# Fitting a nanobody to a Streptomyces AMP-binding enzyme

The surface this nanobody covers on its target, an AMP-binding enzyme from Streptomyces, is a patchwork of strands, proline-rich loops and a helix, with charged side chains bordering nonpolar ones. All structures and binding effects here are evaluated in silico, not measured.

The target sequence: MENALGAHPGIAEVAVVGAPDERLGEVGVAFVVPVHAQEPPTPAALTAWARERLANFTVPRRFHLVPELPCNASGKVLKTELRRAARDGPAPEAEPADTRRTQRN

The starting nanobody: QVQLQESGGGLVQAGGSLRLSCAASGNTSSIWQMGWYRQAPGKEREFVAAISSRGRTLYADSVKGRFTISRDNAKNTVYLQMNSLKPEDTAVYYCASNGGEYWGQGTQVTVSS

Backbone model:
């Protein structure tokens, strides 16, 4: 999967990690360092590109643009950090019971 | 757990400047990047800029040359300097850590012609 994504001309580096998914158990999430930091491909464009070239089950569910991948001192990608970041739950958290307002506090 | 607090939004005339701030608190040692996203009415949220903990930056094409992201590591704060503002920059701007692990509440930026 990472090797296939590395064929995209706008991707300099990519790491793919698994994230929990209620339906599928685990889905792929890609973190992408673009070749040109001033003209990065969009996540939508990356998804479309991948769907044309990869089997559906190998296409990452989400693409995140990052300026660099988190690495240890020896230059190895820290996938534990990426897996933590990839655990996007539903966007809204439950509101705090005593601070919820329809306006600013 | 990380909390993000944005400030600096407002109304400005086209050609003007604003500086947004995003202060992080809580477990800030887990942050390896911070960034800005924006959402205009009727549009999808879009990436604006990001900076890694080591200072590497990334910008959307639409803002390159006009916006500068920077950070103050001692204060766990990221800034977005927005120059040469255009009406098209009007949006709610959101701070995010680690590509969307945590989000701020959003701050409105409105650029009038």
């Amino acid at each position: 999967m990472e090797n296939a994504l590395g064929a995209h001309p706008g991707i300099a580096e990519v790491a793919v990690v698994g994230a929990p998914d209620e339906r599928l158990g685990e889905v792929g999430v890609a973190f992408v360092v673009p070749v040109h930091a001033q003209e990065p491909p969009t996540p939508a464009a990356l998804t479309a590109w991948a769907r044309e070239r990869l089997a559906n089950f190998t296409v990452p569910r989400r693409f995140h643009l990052v300026p660099e991948l988190p690495c240890n001192a020896s230059g190895k990608v820290l996938k534990t950090e990426l897996r933590r970041a990839a655990r996007d739950g539903p966007a809204p958290e439950a509101e705090p019971a005593d601070t919820r307002r329809t306006q600013r506090n | 757990q990380v909390q993000l607090q944005e400030s600096g939004g407002g109304l400005v005339q086209a050609g003007g400047s604003l500086r947004l701030s995003c202060a992080a608190s809580g477990n800030t040692s887990s942050i390896w990047q911070m960034g800005w996203y924006r959402q205009a009415p009727g549009k999808e949220r879009e990436f604006v800029a990001a900076i890694s903990s080591r200072g590497r930056t990334l910008y959307a094409d639409s803002v390159k040359g006009r916006f500068t992201i920077s950070r103050d590591n001692a204060k766990n704060t990221v800034y977005l300097q927005m120059n040469s503002l255009k009406p098209e920059d009007t949006a709610v701007y959101y701070c995010a850590s680690n590509g969307g692990e945590y989000w701020g509440q959003g701050t409105q930026v409105t650029v009038s012609s």

Numbering runs sequentially along each chain, not by an antibody scheme, and residues belong to the binder unless marked as the target's. Each candidate adds substitutions to the parent, the best design so far.

## CDR2 and the target's proline-rich patch

The complex bearing Leu58Ile/Asn98Lys/Gly99Lys is predicted to be far looser than the starting one. In the parent, Leu58 of CDR2 nestles against target Pro34, Ala37, Pro40, Leu65, Val66 and Pro67, while the Gly99 backbone hydrogen-bonds to target His64. The candidate has no reliable pose, so the effects of altered branching and added charge cannot be separated.

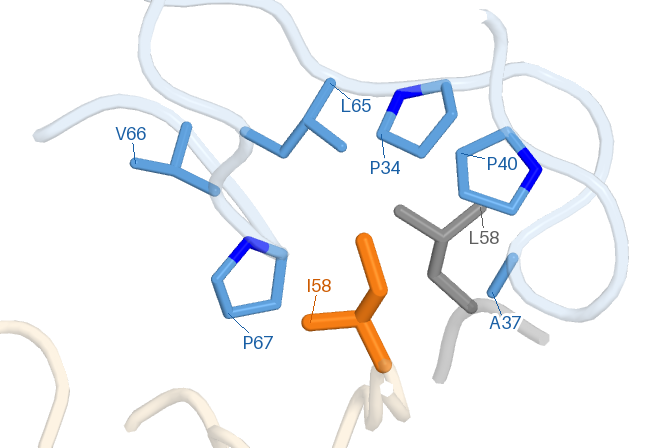
Leu58Ile near target Pro34, Leu65 and Pro67, with the old side chain gray, the new one orange and target residues blue. Here and below, any dashes link polar atoms that lie close in one sampled model; some don't hold up in repeat predictions, and the text doesn't count them.

If the binder takes on Ala50Trp/Arg56Lys/Thr57Val, its engagement is expected to be severely impaired. Ala50 sits against target Pro67, and Arg56 against target Glu68. Tryptophan may not fit where a methyl group did, though no dependable pose confirms this.

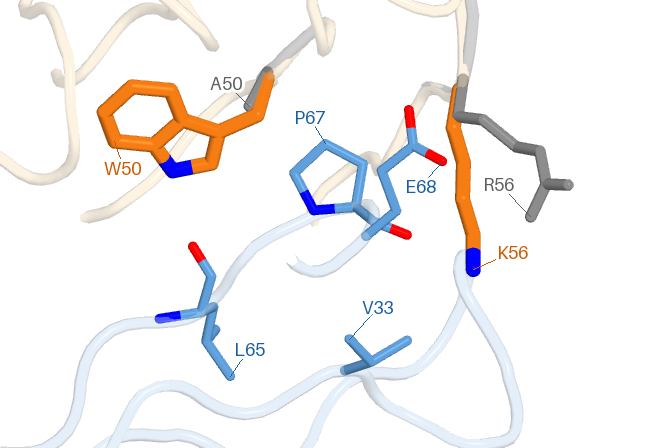
Arg56Lys and Ala50Trp, laid onto the parent's pose beside target Pro67 and Glu68.

The predicted effect of Trp32Asp/Arg54Leu is much weaker binding. Trp32 of CDR1 covers target Val66, Pro70 and Leu82, and Arg54 forms a salt bridge with target Glu68. The candidate cannot be placed with confidence, plausibly because it offers charge to a greasy patch and grease to a charge.

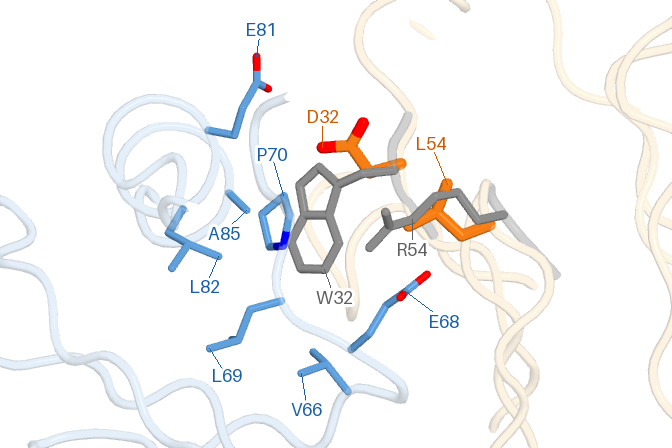
Trp32Asp and Arg54Leu, laid onto the parent's pose near target Val66, Glu68, Pro70 and Leu82.

## CDR3 and the target's helix

In the Arg56Lys/Gly100Arg candidate, the binder's modelled hold is stronger. Gly100 only grazes target Asp88, whereas Arg100 rests on it, forms a salt bridge and adds a backbone hydrogen bond with target Gly89. That pairing may outweigh the nearby positive charge of target Arg62. Lys56 also adds contact with target Pro67, so the credit cannot be assigned.

The pose shifts too, bringing Trp103 onto target Ala91 and easing Gln33 off target Val66. This candidate becomes the parent.

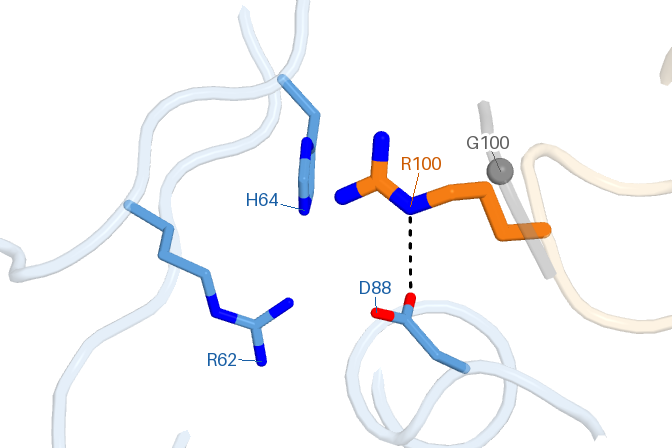
Gly100Arg with target Arg62, His64 and Asp88.

Taken as a set, Gln33Arg/Arg54Val/Asn98Pro is predicted to disfavor binding heavily. In the parent, Arg54 leans on target Glu68, while Gln33 and Asn98 only skim the target. Proline could distort CDR3, but there is no trustworthy pose to check.

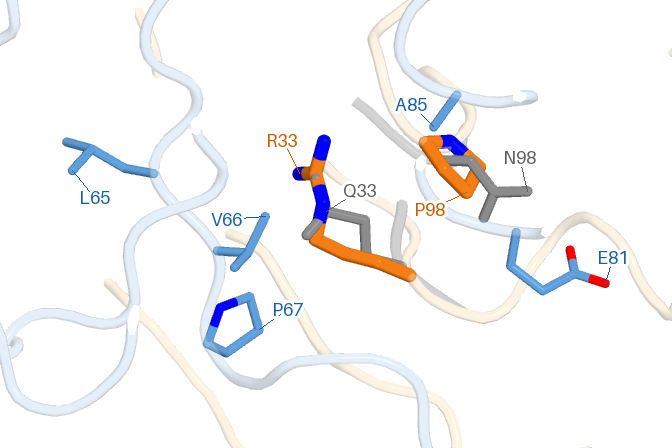
Gln33Arg and Asn98Pro with target Val66, Pro67, Glu81 and Ala85.

## Around target Val66, Pro67 and Glu68

With Ser30Gly/Ile51Glu/Arg54Ala, the computed complex is looser than the parent's. Positions 30 and 51 stay marginal to the interface, while Ala54 hardly reaches target Glu68. Losing arginine's length and charge beside that acid is a plausible cause.

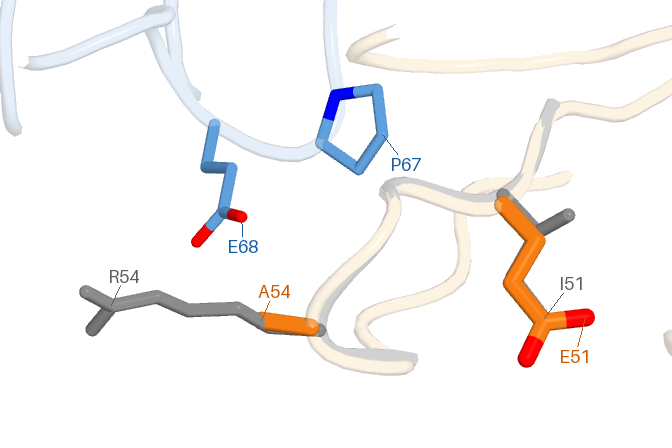
Arg54Ala and Ile51Glu beside target Pro67 and Glu68.

If the binder adopts Gln33Met/Ser53Arg/Lys56Arg, its engagement is expected to be enhanced. Met33 settles onto target Val66 and Pro67, which glutamine merely brushes, and its flexible, nonpolar side chain seems suited to them. Arg53 finds no lasting partner, and the restored Arg56 lies on target Pro67. None is tested alone, and all three carry forward.

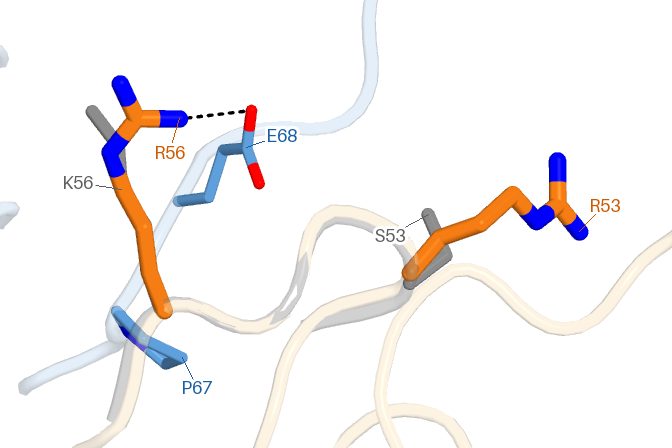
Lys56Arg and Ser53Arg with target Pro67 and Glu68.

The modelled effect of Arg54Pro/Leu58Phe is that binding gets far weaker. Proline cannot keep Arg54's salt bridge to target Glu68, and phenylalanine may be too bulky for Leu58's place against target Ala37, Leu65 and Val66. No convincing pose emerges.

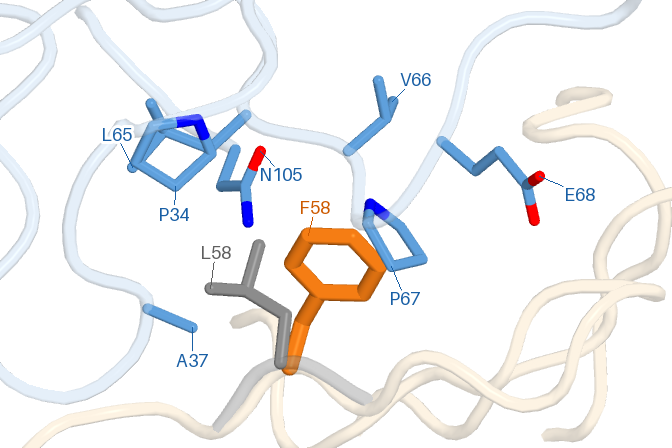
Leu58Phe, laid onto the parent's pose near target Ala37, Leu65 and Val66.

In the Ile51Lys/Ser52Gly/Arg100Phe candidate, the predicted hold is much weaker. Gly52 loses serine's hydrogen bond to target Glu68. Phe100 lies on target His64, abandoning arginine's links to target Asp88 and Gly89. New backbone hydrogen bonds from Arg53 and Arg54 to target Glu68 apparently fail to compensate.

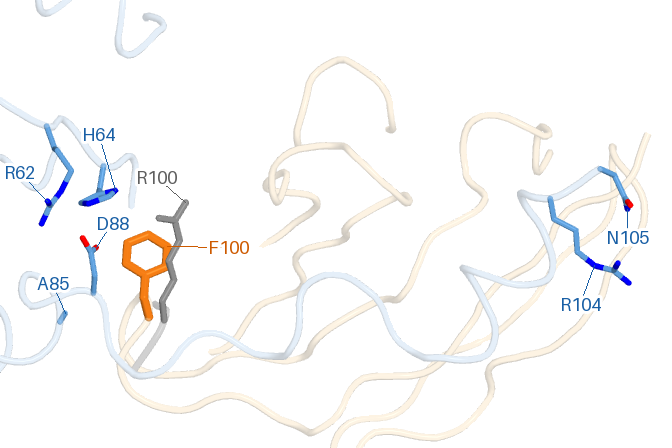
Arg100Phe with target Arg62, His64 and Asp88.

Together, Ile51Arg/Leu58Phe/Arg100Lys is computed to disfavor binding strongly. Lysine keeps the charge that Arg100 presents to target Asp88, but phenylalanine again replaces the well-surrounded Leu58, and position 51 turns charged. With the placement uncertain, contacts cannot identify the cause.

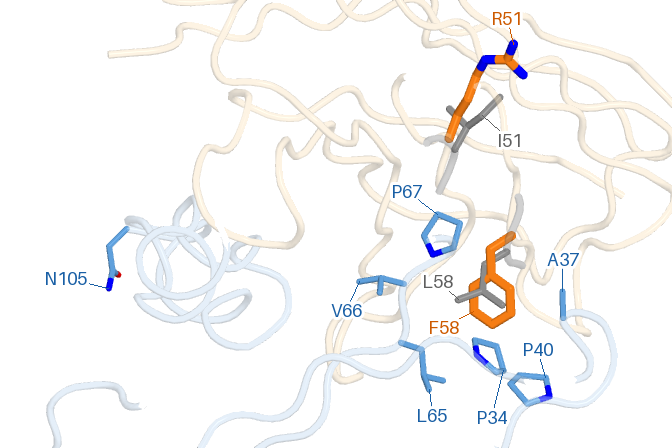
Leu58Phe and Ile51Arg with target Pro34, Leu65 and Pro67.

The complex bearing Met33Trp/Ile51Ser/Glu101Leu is predicted to be far looser. Trp33 keeps methionine's partners, target Val66 and Pro67, and position 51 stays peripheral. Two salt bridges disappear, from Glu101 to target Arg84 and from Arg54 to target Glu68, although either loss could be incidental.

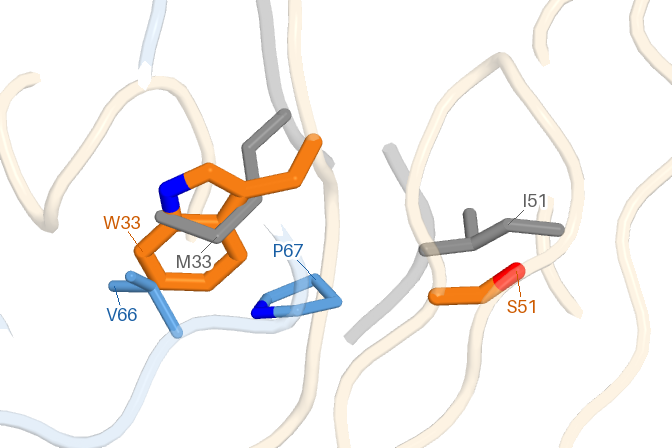
Met33Trp and Ile51Ser beside target Val66 and Pro67.

With Arg54Gln/Arg56Ala/Leu58Ile, engagement is expected to be greatly impaired. Ala56 still meets target Pro67, and Ile58 actually touches more of the target than leucine does. Gln54 stays against target Glu68 but cannot form the salt bridge, suggesting that contact alone does not replace charge there.

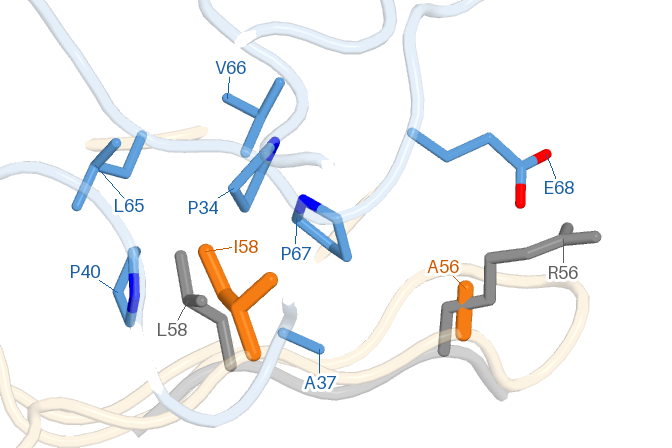
Leu58Ile and Arg56Ala with target Pro34, Val66, Pro67 and Glu68.

## Target His64 and the surrounding surface

The predicted effect of Ala50Ser/Gly99Leu is stronger binding. Gly99 has no stable contact in the parent, whereas Leu99 lies against target His64, probably covering ring surface that glycine leaves bare. Ser50 is small and stays on target Pro67. Elsewhere, Trp32 regains target Val66 and Leu58 regains target Pro34. Both substitutions pass into the new parent, their separate contributions unknown.

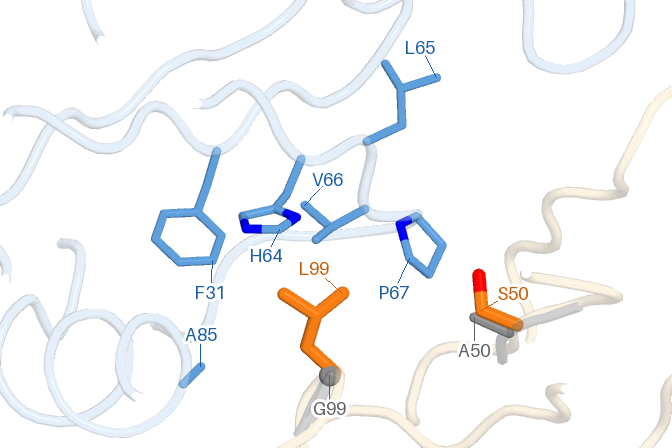
Gly99Leu and Ala50Ser with target Phe31, His64 and Pro67.

In the Trp32Gly/Leu58Phe/Leu99Lys candidate, the modelled hold is far weaker. Glycine removes the ring covering target Val66, Pro70 and Leu82, while two interface leucines become bulkier or charged. Disturbing three nonpolar contacts at once may explain why no credible pose remains.

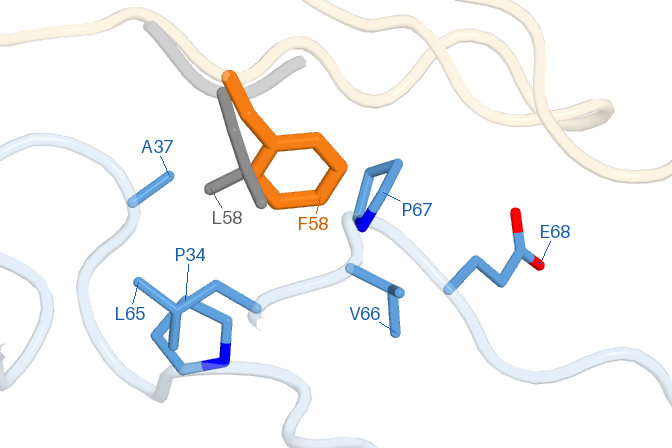
Leu58Phe, laid onto the parent's pose near target Pro34, Leu65 and Pro67.

## The charged rim and neighboring contacts

As a pair, Arg53Leu/Glu101Leu is predicted to be roughly binding-neutral. Arg53 has only a glancing contact with target Glu68 to lose. Leu101 still rests on target Arg84, giving up the salt bridge but also removing a negative charge near target Glu81, and these effects may cancel. The parent is kept.

This hints that the earlier Met33Trp/Ile51Ser/Glu101Leu candidate suffers mainly from its changes at 33 or 51, though its parent differs.

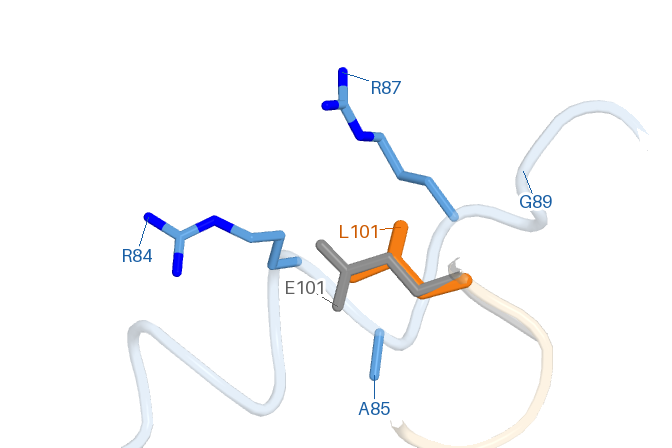
Glu101Leu beside target Arg84 and Ala85.

The computed complex with Arg54Lys/Leu58Val/Glu101Tyr is much looser than the parent's. Lys54 preserves the salt bridge to target Glu68, the shorter Val58 loses target Ala37, and Tyr101 touches target Arg84 without pairing charges. These modest changes do not clearly explain so large a drop.

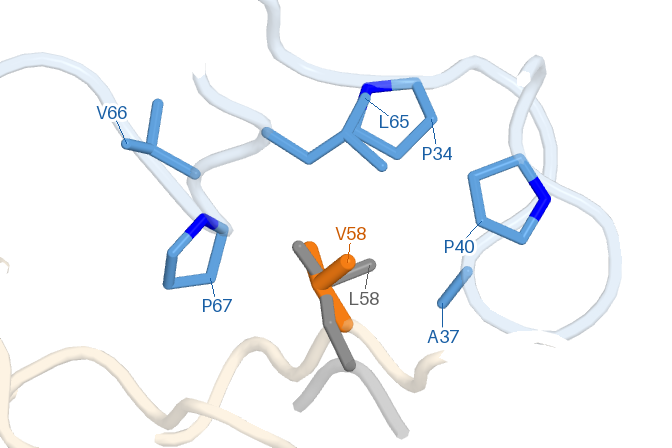
Leu58Val with target Pro34, Ala37, Leu65 and Val66.

If the binder takes on Ser52Ile/Thr57Ile, its engagement is expected to suffer badly. Ser52 tucks against target Pro67 and hydrogen-bonds to target Glu68, while Thr57 is peripheral. Isoleucine at 52 removes the hydroxyl and may crowd the site, though the candidate's pose is unresolved.

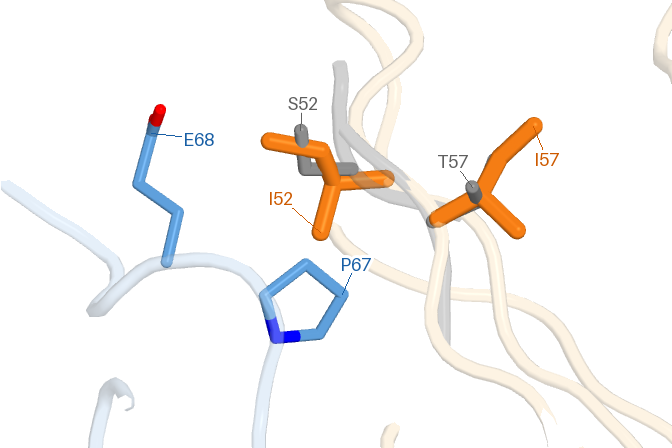
Ser52Ile and Thr57Ile beside target Pro67 and Glu68.

The modelled effect of Leu99Asp/Arg100Val is much weaker binding. Asp99 keeps leucine's contact with target His64, adds a hydrogen bond to it and reaches target Phe31. Val100 still touches target Asp88, but the salt bridge and the backbone bond to target Gly89 are gone. Those losses, or the cost of stripping water from aspartate, may outweigh the gains.

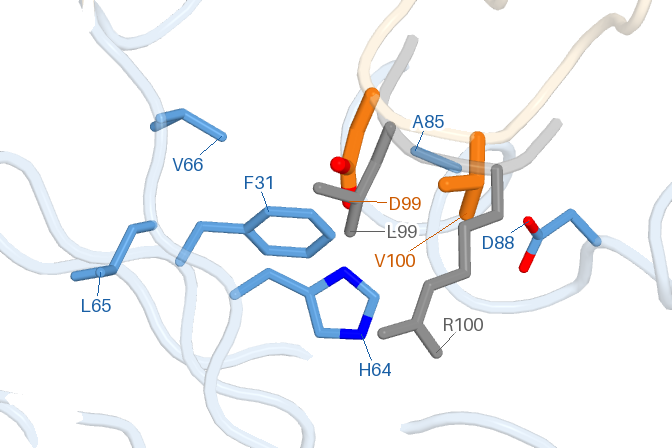
Leu99Asp and Arg100Val with target Phe31, His64 and Asp88.

Taken together, Ser52Lys/Arg56Asn is predicted to disfavor binding sharply. Ser52 and Arg56 both lie on target Pro67 in the parent, and the candidate finds no reliable placement. Lysine could complement target Glu68 in charge, but may be too long for serine's niche.

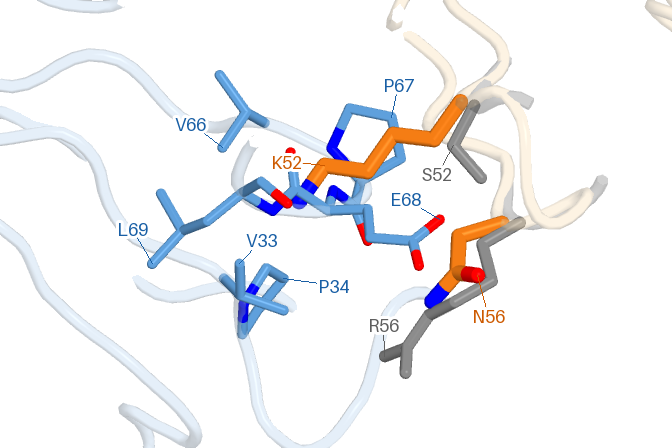
Ser52Lys and Arg56Asn, laid onto the parent's pose beside target Pro67 and Glu68.

## The whole interface

The best design is the Ala50Ser/Gly99Leu candidate. It differs from the start by Gln33Met/Ala50Ser/Ser53Arg/Gly99Leu/Gly100Arg and is predicted to bind far better, with a confidently modelled interface.

Its sequence: QVQLQESGGGLVQAGGSLRLSCAASGNTSSIWMMGWYRQAPGKEREFVASISRRGRTLYADSVKGRFTISRDNAKNTVYLQMNSLKPEDTAVYYCASNLREYWGQGTQVTVSS

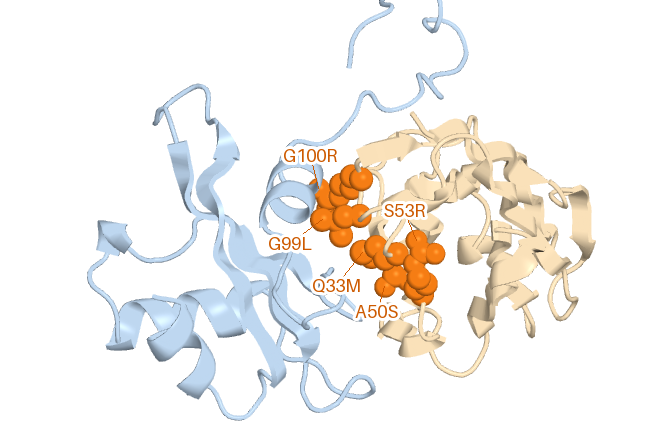
The final complex, with the target pale blue, the binder pale orange and side chains that differ from the start as orange spheres.

The predictions favor a nonpolar center: tryptophan at 32 over target Val66, Pro70 and Leu82, methionine at 33 on target Val66 and Pro67, leucine at 58 against target Pro34, Ala37 and Leu65 through Pro67, and leucine at 99 on target His64. Beside target Pro67 they favor small residues, with alanine or serine at 50 and a hydrogen-bonding serine at 52.

Around that center, they favor arginines at 54 and 100, paired with target Glu68 and Asp88. Positions 53 and 101 look more forgiving. Because substitutions always come in groups here, each warning is an inference, but the predictions argue against bulk at 50 or 52, polar replacements for Ile51, reshaping Leu58, and removing Trp32's ring or the charge at 54 or 100.